The target is tRNA threonylcarbamoyladenosine biosynthesis protein TsaE: MEITYTIDQVDKVAKEILSNATSKTLFLYGNMGVGKTTLIKSLSKCIGSSDEVSSPTFSIVNEYETGTRTIFHFDLYRINDLEEAHNFGIEDYLYSNEWIIVEWPELIEPIAPKRFDRIDIELNEDNSRTLRLNFKPNLTEKRAKLNT

The starting antibody Fv, numbered sequentially along each chain: VH: EVQLQESGPSLVKPSQTLSLTCSVTGDSSGFTDWSWIRKFPGNKLEYMGYIDFKDNTVYHPSLKSRISITRDTSKNQHYLQLSSVTTEDTATYYCANDGMQYWGEGTLVTVSA VL: DIVLTQSPATLSVTPGDSVSLSCRASQSVSIFLHWYQQKSHESPRLLIKYAKKRASGIPSRFSGSGSGTDFTLSINSVETEDFGMYFCQQHKKNPYTFGGGTKLEIK

Structure prediction before any mutation:
């Protein structure tokens, strides 16, 4: 699935993602500012949560209640190696039957579950976004960090 | 409110197939998994398996050769089939939603000659 | 299979007592443990999810603790409606399994 959209269309995009997804594990790729967290807000609402969604960059994980299950929202931007991910037990979540949504998932690709969905988002020159669901990954792509 | 109700026969003969229906009301998301659980005489609970919102199934390994869980989203119904039943399959059968927060009332199924 | 061992098998108490029910897993289930109550002729009722979180509508006298292999359900000041069966259930690894239960009964 590939779709080009503006931010005001993100709720419809979230519905299309869930209709085409093959799992409850979503890995979101894209540079800072592309709208990953905004999309996660729409995904969480579609799944059935009314909780406030924000980036868990400092807390690593946020939890959103749906009444039946929990959405575990990870942001791995500040994680430096796979050992740190193991230390907070991310594998226990990845192999569960919970909703798992991960921003900046590159570091944990070696421990990814057998079934997950890859979402790539890029910002276009006209400020629209192009989203690709389950396209082949570019192995040279790496987590972007801001210049200090 | 999510509400679940099991329906099907209360008596099944050995070697036959047990077939149960779970009817669901109040579920608006469409992205929910559905489970079947049974309770044997003596209060022992067994998780039988689930079907997810994309029709992937996960079954208890001891049942895998005999169990089928299917769904019809247009009817908001989920189905259990258990083939080649024996008297050891006598139990109260429950359907439940994802996370098992909401359970059906349960239906007693007796397997007897 | 992950075996869940519940103790005690039966707990006889007077309304107003505080009690703790134990669930031990044969291997780590992390936080993926639920607690259920089942009264006679009723369906199971979810009490505690993810070891520690009260489900919607569950009174504050119920609480859960633990992670990994050792879990506790606590009931502060048991009420007459609390008598019945209590089950733990792990949902980390297939097959998902239930404990054998603890019967909470009036003394």
């Amino acid at each position: 699935m590939e779709i080009t959209y503006t931010i005001d269309q993100v709720d419809k995009v979230a519905k299309e993602i869930l209709s085409n997804a093959t799992s409850k594990t979503l890995f979101l790729y894209g540079n800072m500012g592309v709208g990953k967290t905004t999309l996660i807000k729409s995904l969480s609402k579609c799944i059935g949560s009314s909780d406030e969604v924000s980036s868990p960059t400092f807390s690593i994980v946020n939890e959103y209640e749906t009444g039946t299950r929990t959405i575990f929202h990870f942001d791995l931007y500040r994680i430096n190696d796979l050992e740190e991910a193991h230390n907070f037990g991310i594998e226990d979540y990845l192999y569960s039957n919970e909703w798992i949504i991960v921003e900046w998932p590159e570091l944990i690709e070696p421990i990814a579950p057998k079934r997950f969905d890859r979402i790539d988002i890029e910002l276009n020159e006209d400020n629209s976004r192009t989203l690709r669901l389950n396209f082949k990954p570019n192995l040279t792509e790496k987590r972007a960090k801001l210049n200090t | 409110e999510v509400q679940l109700q099991e329906s099907g026969p209360s008596l099944v003969k050995p070697s036959q197939t047990l077939s149960l229906t779970c009817s669901v009301t109040g579920d608006s998301s469409g992205f929910t998994d559905w489970s079947w659980i049974r309770k044997f005489p003596g209060n022992k609970l067994e998780y039988m398996g689930y079907i997810d919102f994309k029709d992937n199934t996960v079954y208890h390994p001891s049942l895998k050769s005999r169990i089928s869980i299917t769904r019809d989203t247009s009817k908001n119904q989920h189905y259990l089939q258990l083939s080649s039943v024996t008297t050891e399959d006598t139990a109260t059968y429950y359907c439940a939603n994802d996370g098992m927060q909401y359970w059906g009332e349960g239906t007693l199924v007796t397997v007897s000659a | 299979d992950i075996v869940l061992t519940q103790s005690p098998a039966t707990l006889s108490v007077t309304p107003g007592d505080s009690v703790s029910l134990s669930c031990r897993a044969s291997q780590s289930v992390s936080i993926f443990l639920h607690w259920y109550q089942q009264k006679s002729h009723e369906s199971p009722r979810l009490l505690i999810k993810y070891a520690k979180k009260r489900a919607s509508g569950i009174p504050s006298r119920f609480s859960g603790s633990g992670s990994g292999t050792d879990f506790t359900l606590s009931i502060n000041s048991v009420e007459t409606e609390d008598f019945g069966m209590y089950f733990c259930q792990q949902h980390k690894k297939n097959p998902y399994t239930f404990g054998g239960g603890t019967k909470l009964e009036i003394k």

Every structure and binding outcome here is a computed prediction, not a measurement.

## Design 1

The variant with heavy F53->M and light F32->W is predicted to bind worse than the start, which remains the current lead. Methionine keeps target S23 and K24 but loses the ring's packing against target W99. Tryptophan adds target F72 to its contacts. The lost aromatic pairing may outweigh that gain, though neither mutation is tested alone.

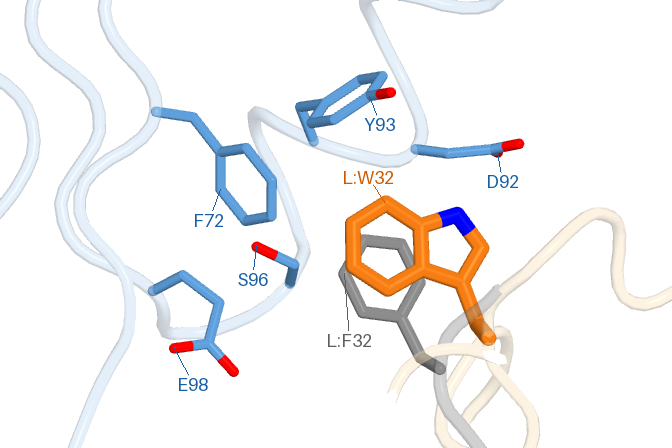
Light F32->W, old side chain gray and new orange, with target F72, D92, Y93, S96 and E98 in blue. Only one of the repeated predictions is pictured each time, with dashes for its possible hydrogen bonds; the text counts only contacts that most of the models share.

## Design 2

When you put heavy Y102->G and light I31->F into the binder, predicted affinity rises. Glycine removes a ring that only grazes target T68. Phenylalanine rests against target Y93, as isoleucine does, and may suit that aromatic neighbour better. Both mutations are carried forward.

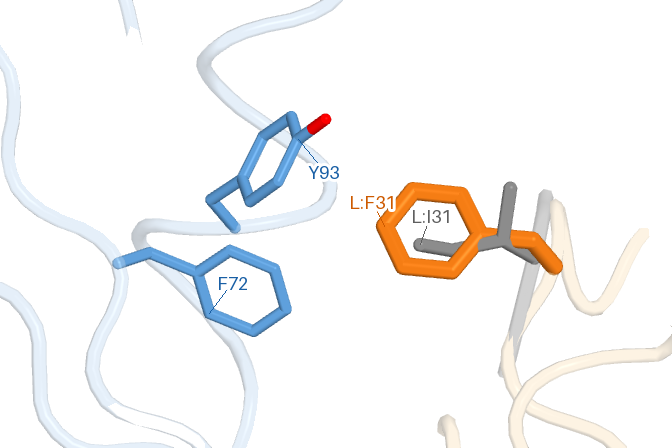
Light I31->F with target F72 and Y93.

## Design 3

Modelling estimates that heavy N97->Y with light K53->F greatly diminishes binding. In the current lead, the asparagine lies against target T68 and the lysine forms a salt bridge with target E63. The variant cannot be placed reliably, so crowding and a lost charge pair are only possible explanations.

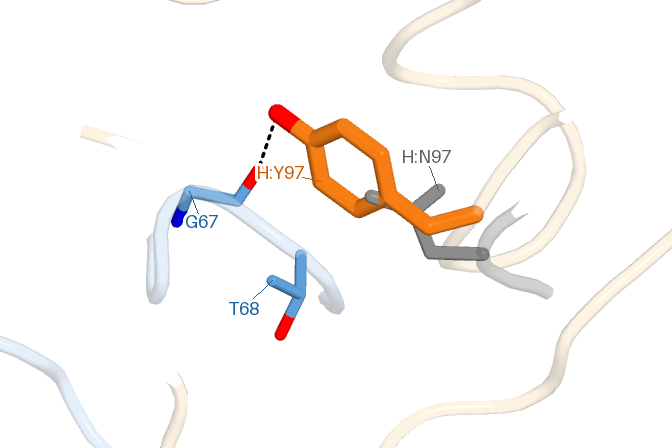
Heavy N97->Y with target G67 and T68.

## Design 4

Against the current lead, the light K92->L and K93->Y variant ties on predicted affinity and is set aside. Leucine trades a salt bridge with target D92 for packing against target D92 and S96, apparently an even exchange. Tyrosine replaces an idle lysine and just brushes target D92.

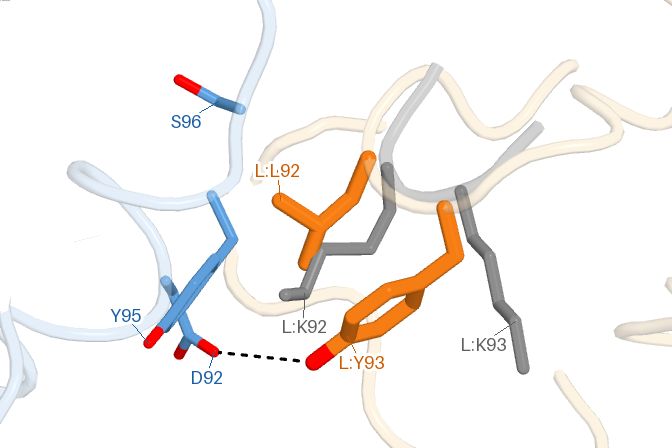
Light K92->L and K93->Y with target D92, Y95 and S96.

## Design 5

The variant with heavy S29->M and K54->T plus light F32->S and K49->N is expected to bind far worse. In the current lead, heavy S29 touches target I47, and heavy K54 hydrogen-bonds to the backbone of target S19 and A21. Light F32 covers target D92, S96 and E98, while light K49 pairs with target E65. No dependable pose emerges, but the three shortened side chains plausibly cannot reach their partners.

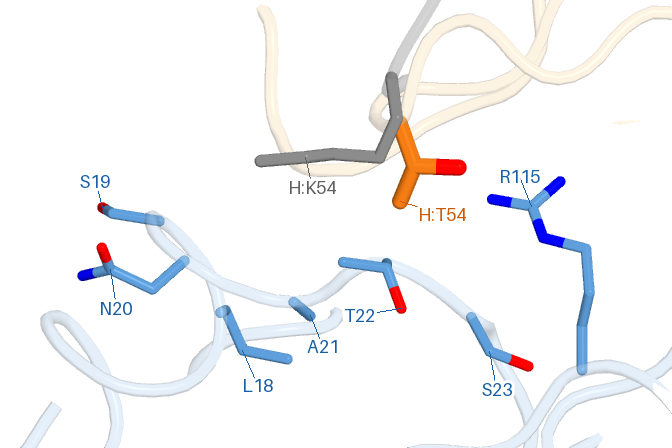
Heavy K54->T with target L18 through S23 and R115.

## Design 6

When you introduce heavy F31->D and N97->D with light K49->Y and K92->Y, predicted affinity falls sharply. The aspartates replace residues nestled against target L18 and C46, and target T68, respectively. The tyrosines remove the lysines paired with target E65 and D92. The new pose is uncertain, but charging a hydrophobic patch while giving up salt bridges is probably costly.

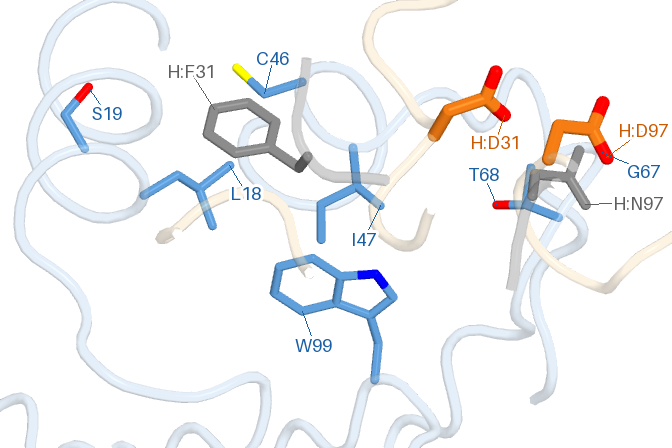
Heavy F31->D and N97->D, laid onto the earlier pose, with target L18, C46, T68 and W99.

## Design 7

Modelling estimates that light H91->F with K93->Y leaves binding about unchanged, so the current lead stands. Phenylalanine gives up histidine's hydrogen bond to target R69 and only skims target R69 and E98. Light position 93 has no lasting contact either way. That hydrogen bond appears dispensable.

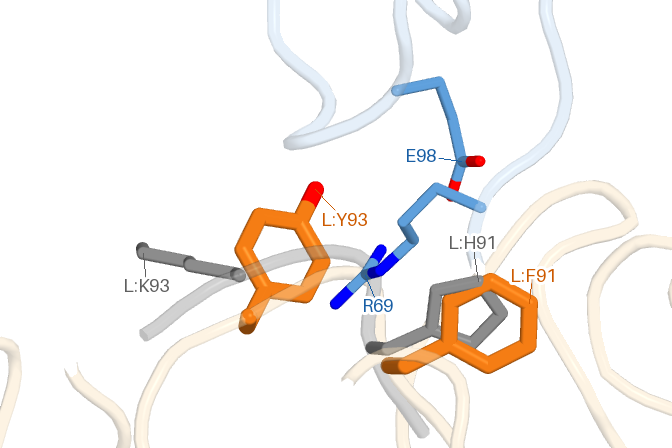
Light H91->F and K93->Y with target R69 and E98.

## Design 8

Against the current lead, the heavy S29->V and D98->P variant loses on predicted affinity. Valine drops the contact with target I47, and proline drops the salt bridge to target R69. Heavy D33 picks up that arginine, apparently without making up the loss. Proline may also constrain CDR-H3.

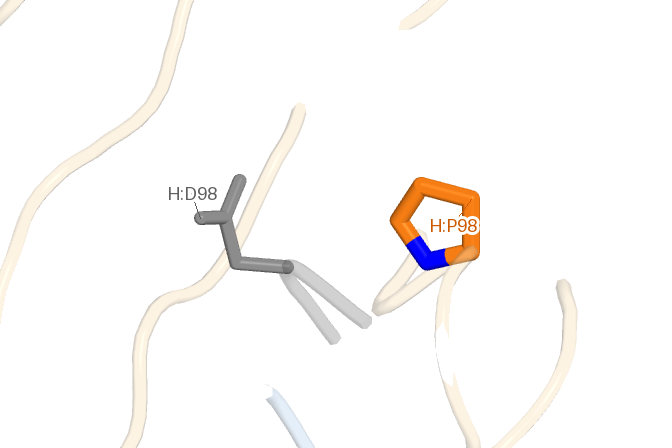
Heavy D98->P, with the old binder laid onto the new pose and no target residue near enough to draw.

## Design 9

The heavy S29->N and Q101->G variant is predicted to bind about equally and is not kept. Asparagine turns packing against target I47 into a hydrogen bond to its backbone. Glycine loses glutamine's bond to the backbone of target T68 and most of its packing. These effects may cancel.

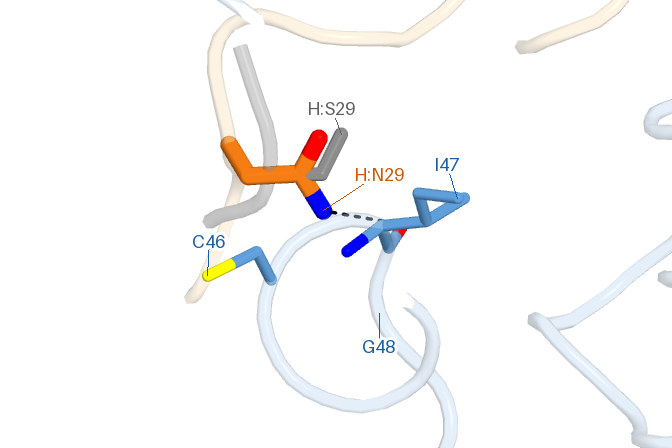
Heavy S29->N with target C46, I47 and G48.

## Design 10

When you combine heavy Q101->G with light K92->L, predicted affinity rises, and this becomes the current lead. Glycine largely withdraws from target G67 and T68, while heavy M100 settles against that threonine. Leucine again swaps the salt bridge to target D92 for packing, and light F31 gains target F72. Each mutation appears in an earlier tie, so its value seems to depend on its company.

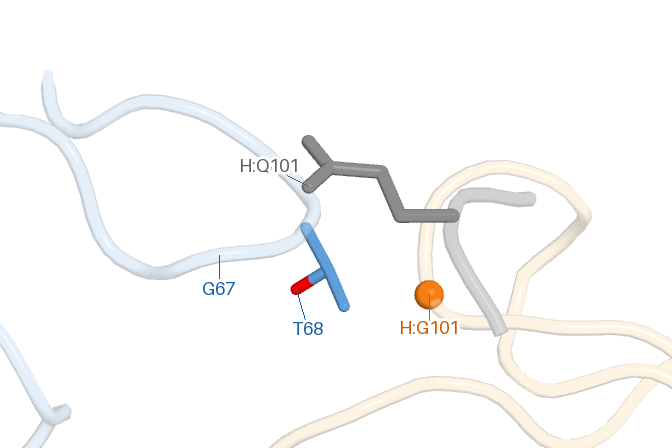
Heavy Q101->G with target G67 and T68.

## Design 11

Modelling estimates that heavy G102->Y with light K52->T diminishes binding. Neither position holds a steady target contact before or after, so direct contacts do not explain the result. Heavy F31 does lose target W99, suggesting an indirect shift.

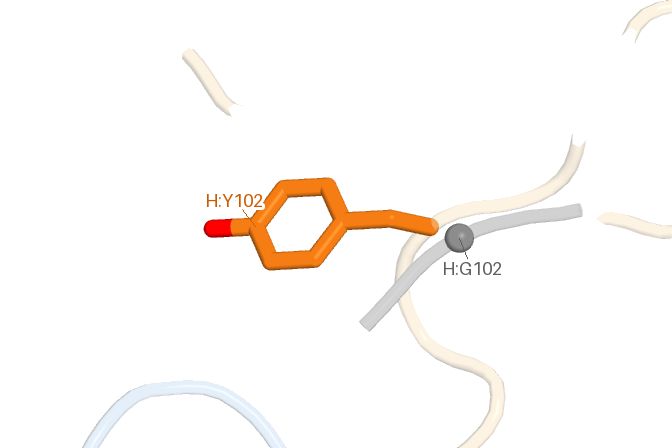
Heavy G102->Y, with no target residue near enough to draw.

## Design 12

Against the current lead, the variant with heavy T32->F and light K93->Y loses heavily on predicted affinity. Threonine sits against target T68, whereas phenylalanine merely grazes target I47 and T66. Heavy F31 loses target W99, and heavy K54 loses target A21 and T22. The tyrosine hardly reaches target D92 and is tolerated in earlier designs, so disruption by the bulky ring in CDR-H1 is the likelier cause.

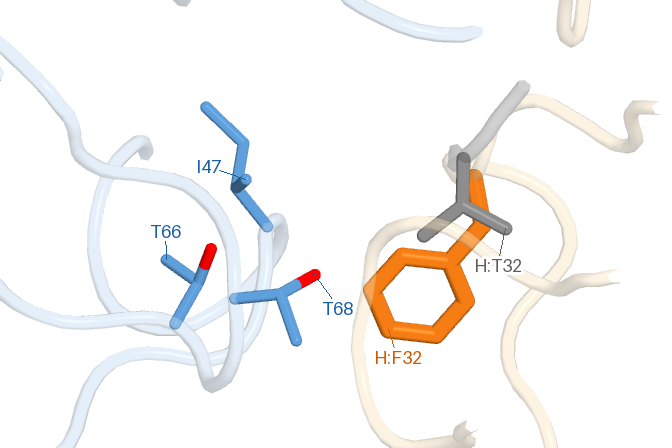
Heavy T32->F with target I47, T66 and T68.

## Design 13

The heavy Y50->N and G101->S variant is expected to bind worse. Tyrosine offers target N97 both packing and a hydrogen bond, while the shorter asparagine scarcely reaches it. Serine adds a bond to the backbone of target G67, which seems insufficient to compensate.

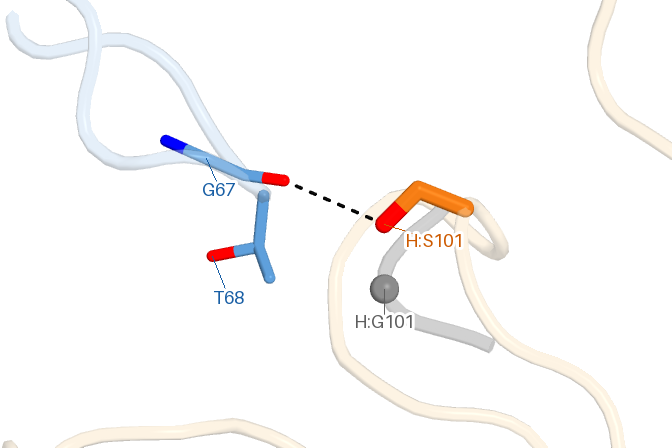
Heavy G101->S with target G67 and T68.

## Design 14

When you put in heavy S29->N and N56->D with light H91->F and K93->Y, predicted affinity rises, and all four are carried forward. Aspartate turns a hydrogen bond with target R115 into a salt bridge. Heavy N29 keeps serine's bond to the backbone of target I47, light F91 gives up the bond to target R69, and light Y93 only brushes target D92. Those three mutations appear in earlier ties, which points to the new charge pair without isolating it.

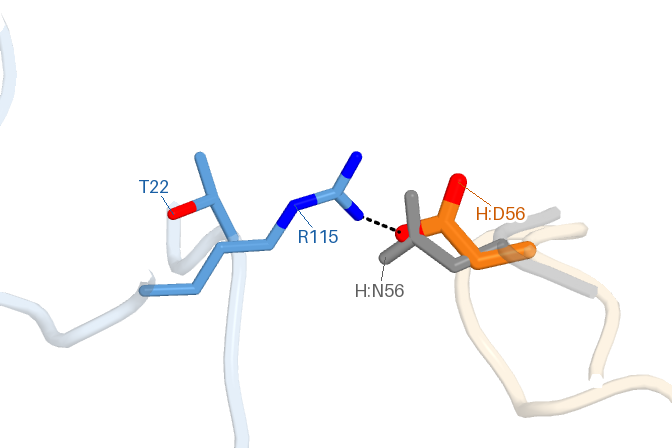
Heavy N56->D with target T22 and R115.

## Design 15

Modelling estimates that heavy D33->F and D56->N with light Y50->E and Y93->R greatly diminish binding. The heavy mutations trade salt bridges to target K24 and R115 for packing and a hydrogen bond, respectively. Glutamate loses tyrosine's hold on target E98 and sits close to target E63 and E65, while arginine makes only glancing contact. Lost attraction and added repulsion probably both contribute.

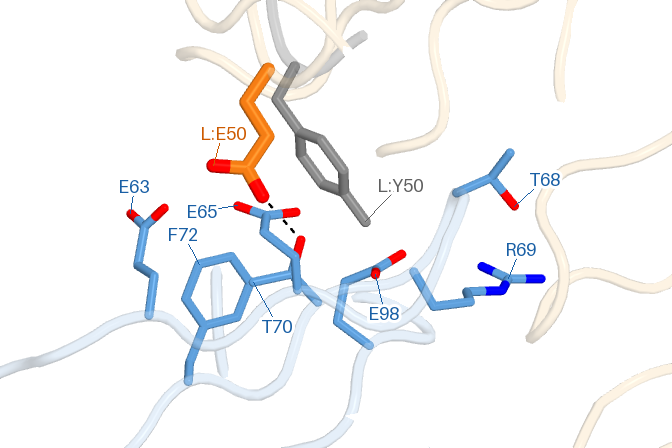
Light Y50->E with target E63, E65, T70, F72 and E98.

## The resulting binder

Design 14 is the best overall, predicted to bind far better than the start. It carries heavy S29->N, N56->D, Q101->G and Y102->G, with light I31->F, H91->F, K92->L and K93->Y.

Its sequence: VH: EVQLQESGPSLVKPSQTLSLTCSVTGDSNGFTDWSWIRKFPGNKLEYMGYIDFKDDTVYHPSLKSRISITRDTSKNQHYLQLSSVTTEDTATYYCANDGMGGWGEGTLVTVSA VL: DIVLTQSPATLSVTPGDSVSLSCRASQSVSFFLHWYQQKSHESPRLLIKYAKKRASGIPSRFSGSGSGTDFTLSINSVETEDFGMYFCQQFLYNPYTFGGGTKLEIK

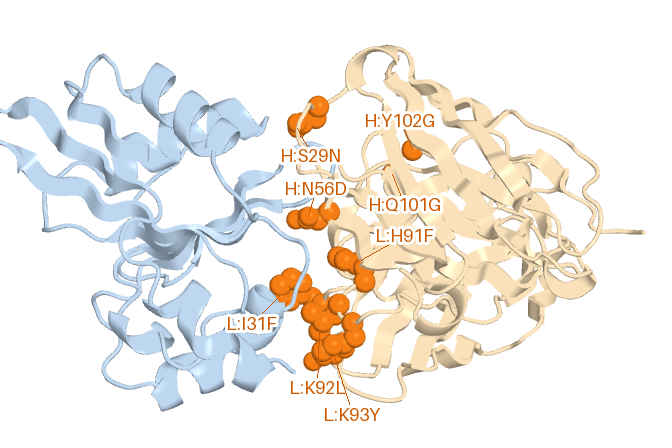
The final complex, target pale blue and binder pale orange, with side chains that differ from the start as orange spheres.

## What TsaE wants

Every design changes several residues, so preferences at single positions are inferences. The predictions favor matched charges: aspartates at heavy 33, 56 and 98 facing target K24, R69 and R115, and lysines at light 49 and 53 facing target E65 and E63. Heavy K54 adds hydrogen bonds to the target backbone.

They also favor well-placed rings. Heavy F31 and F53 meet target W99, and light F31 and F32 meet target Y93. The tyrosines at heavy 50 and light 50 combine packing with hydrogen bonds, the first to target N97 and the second to target T70 and E98. Glycines at heavy 101 and 102 and leucine at light 92 accompany predicted gains.

The predictions argue against bulky rings at heavy 32 or 97, proline at heavy 98, and shortening the side chains that anchor the interface. They also disfavor negative charge at heavy 31, in a hydrophobic patch, or at light 50, beside the target's glutamates.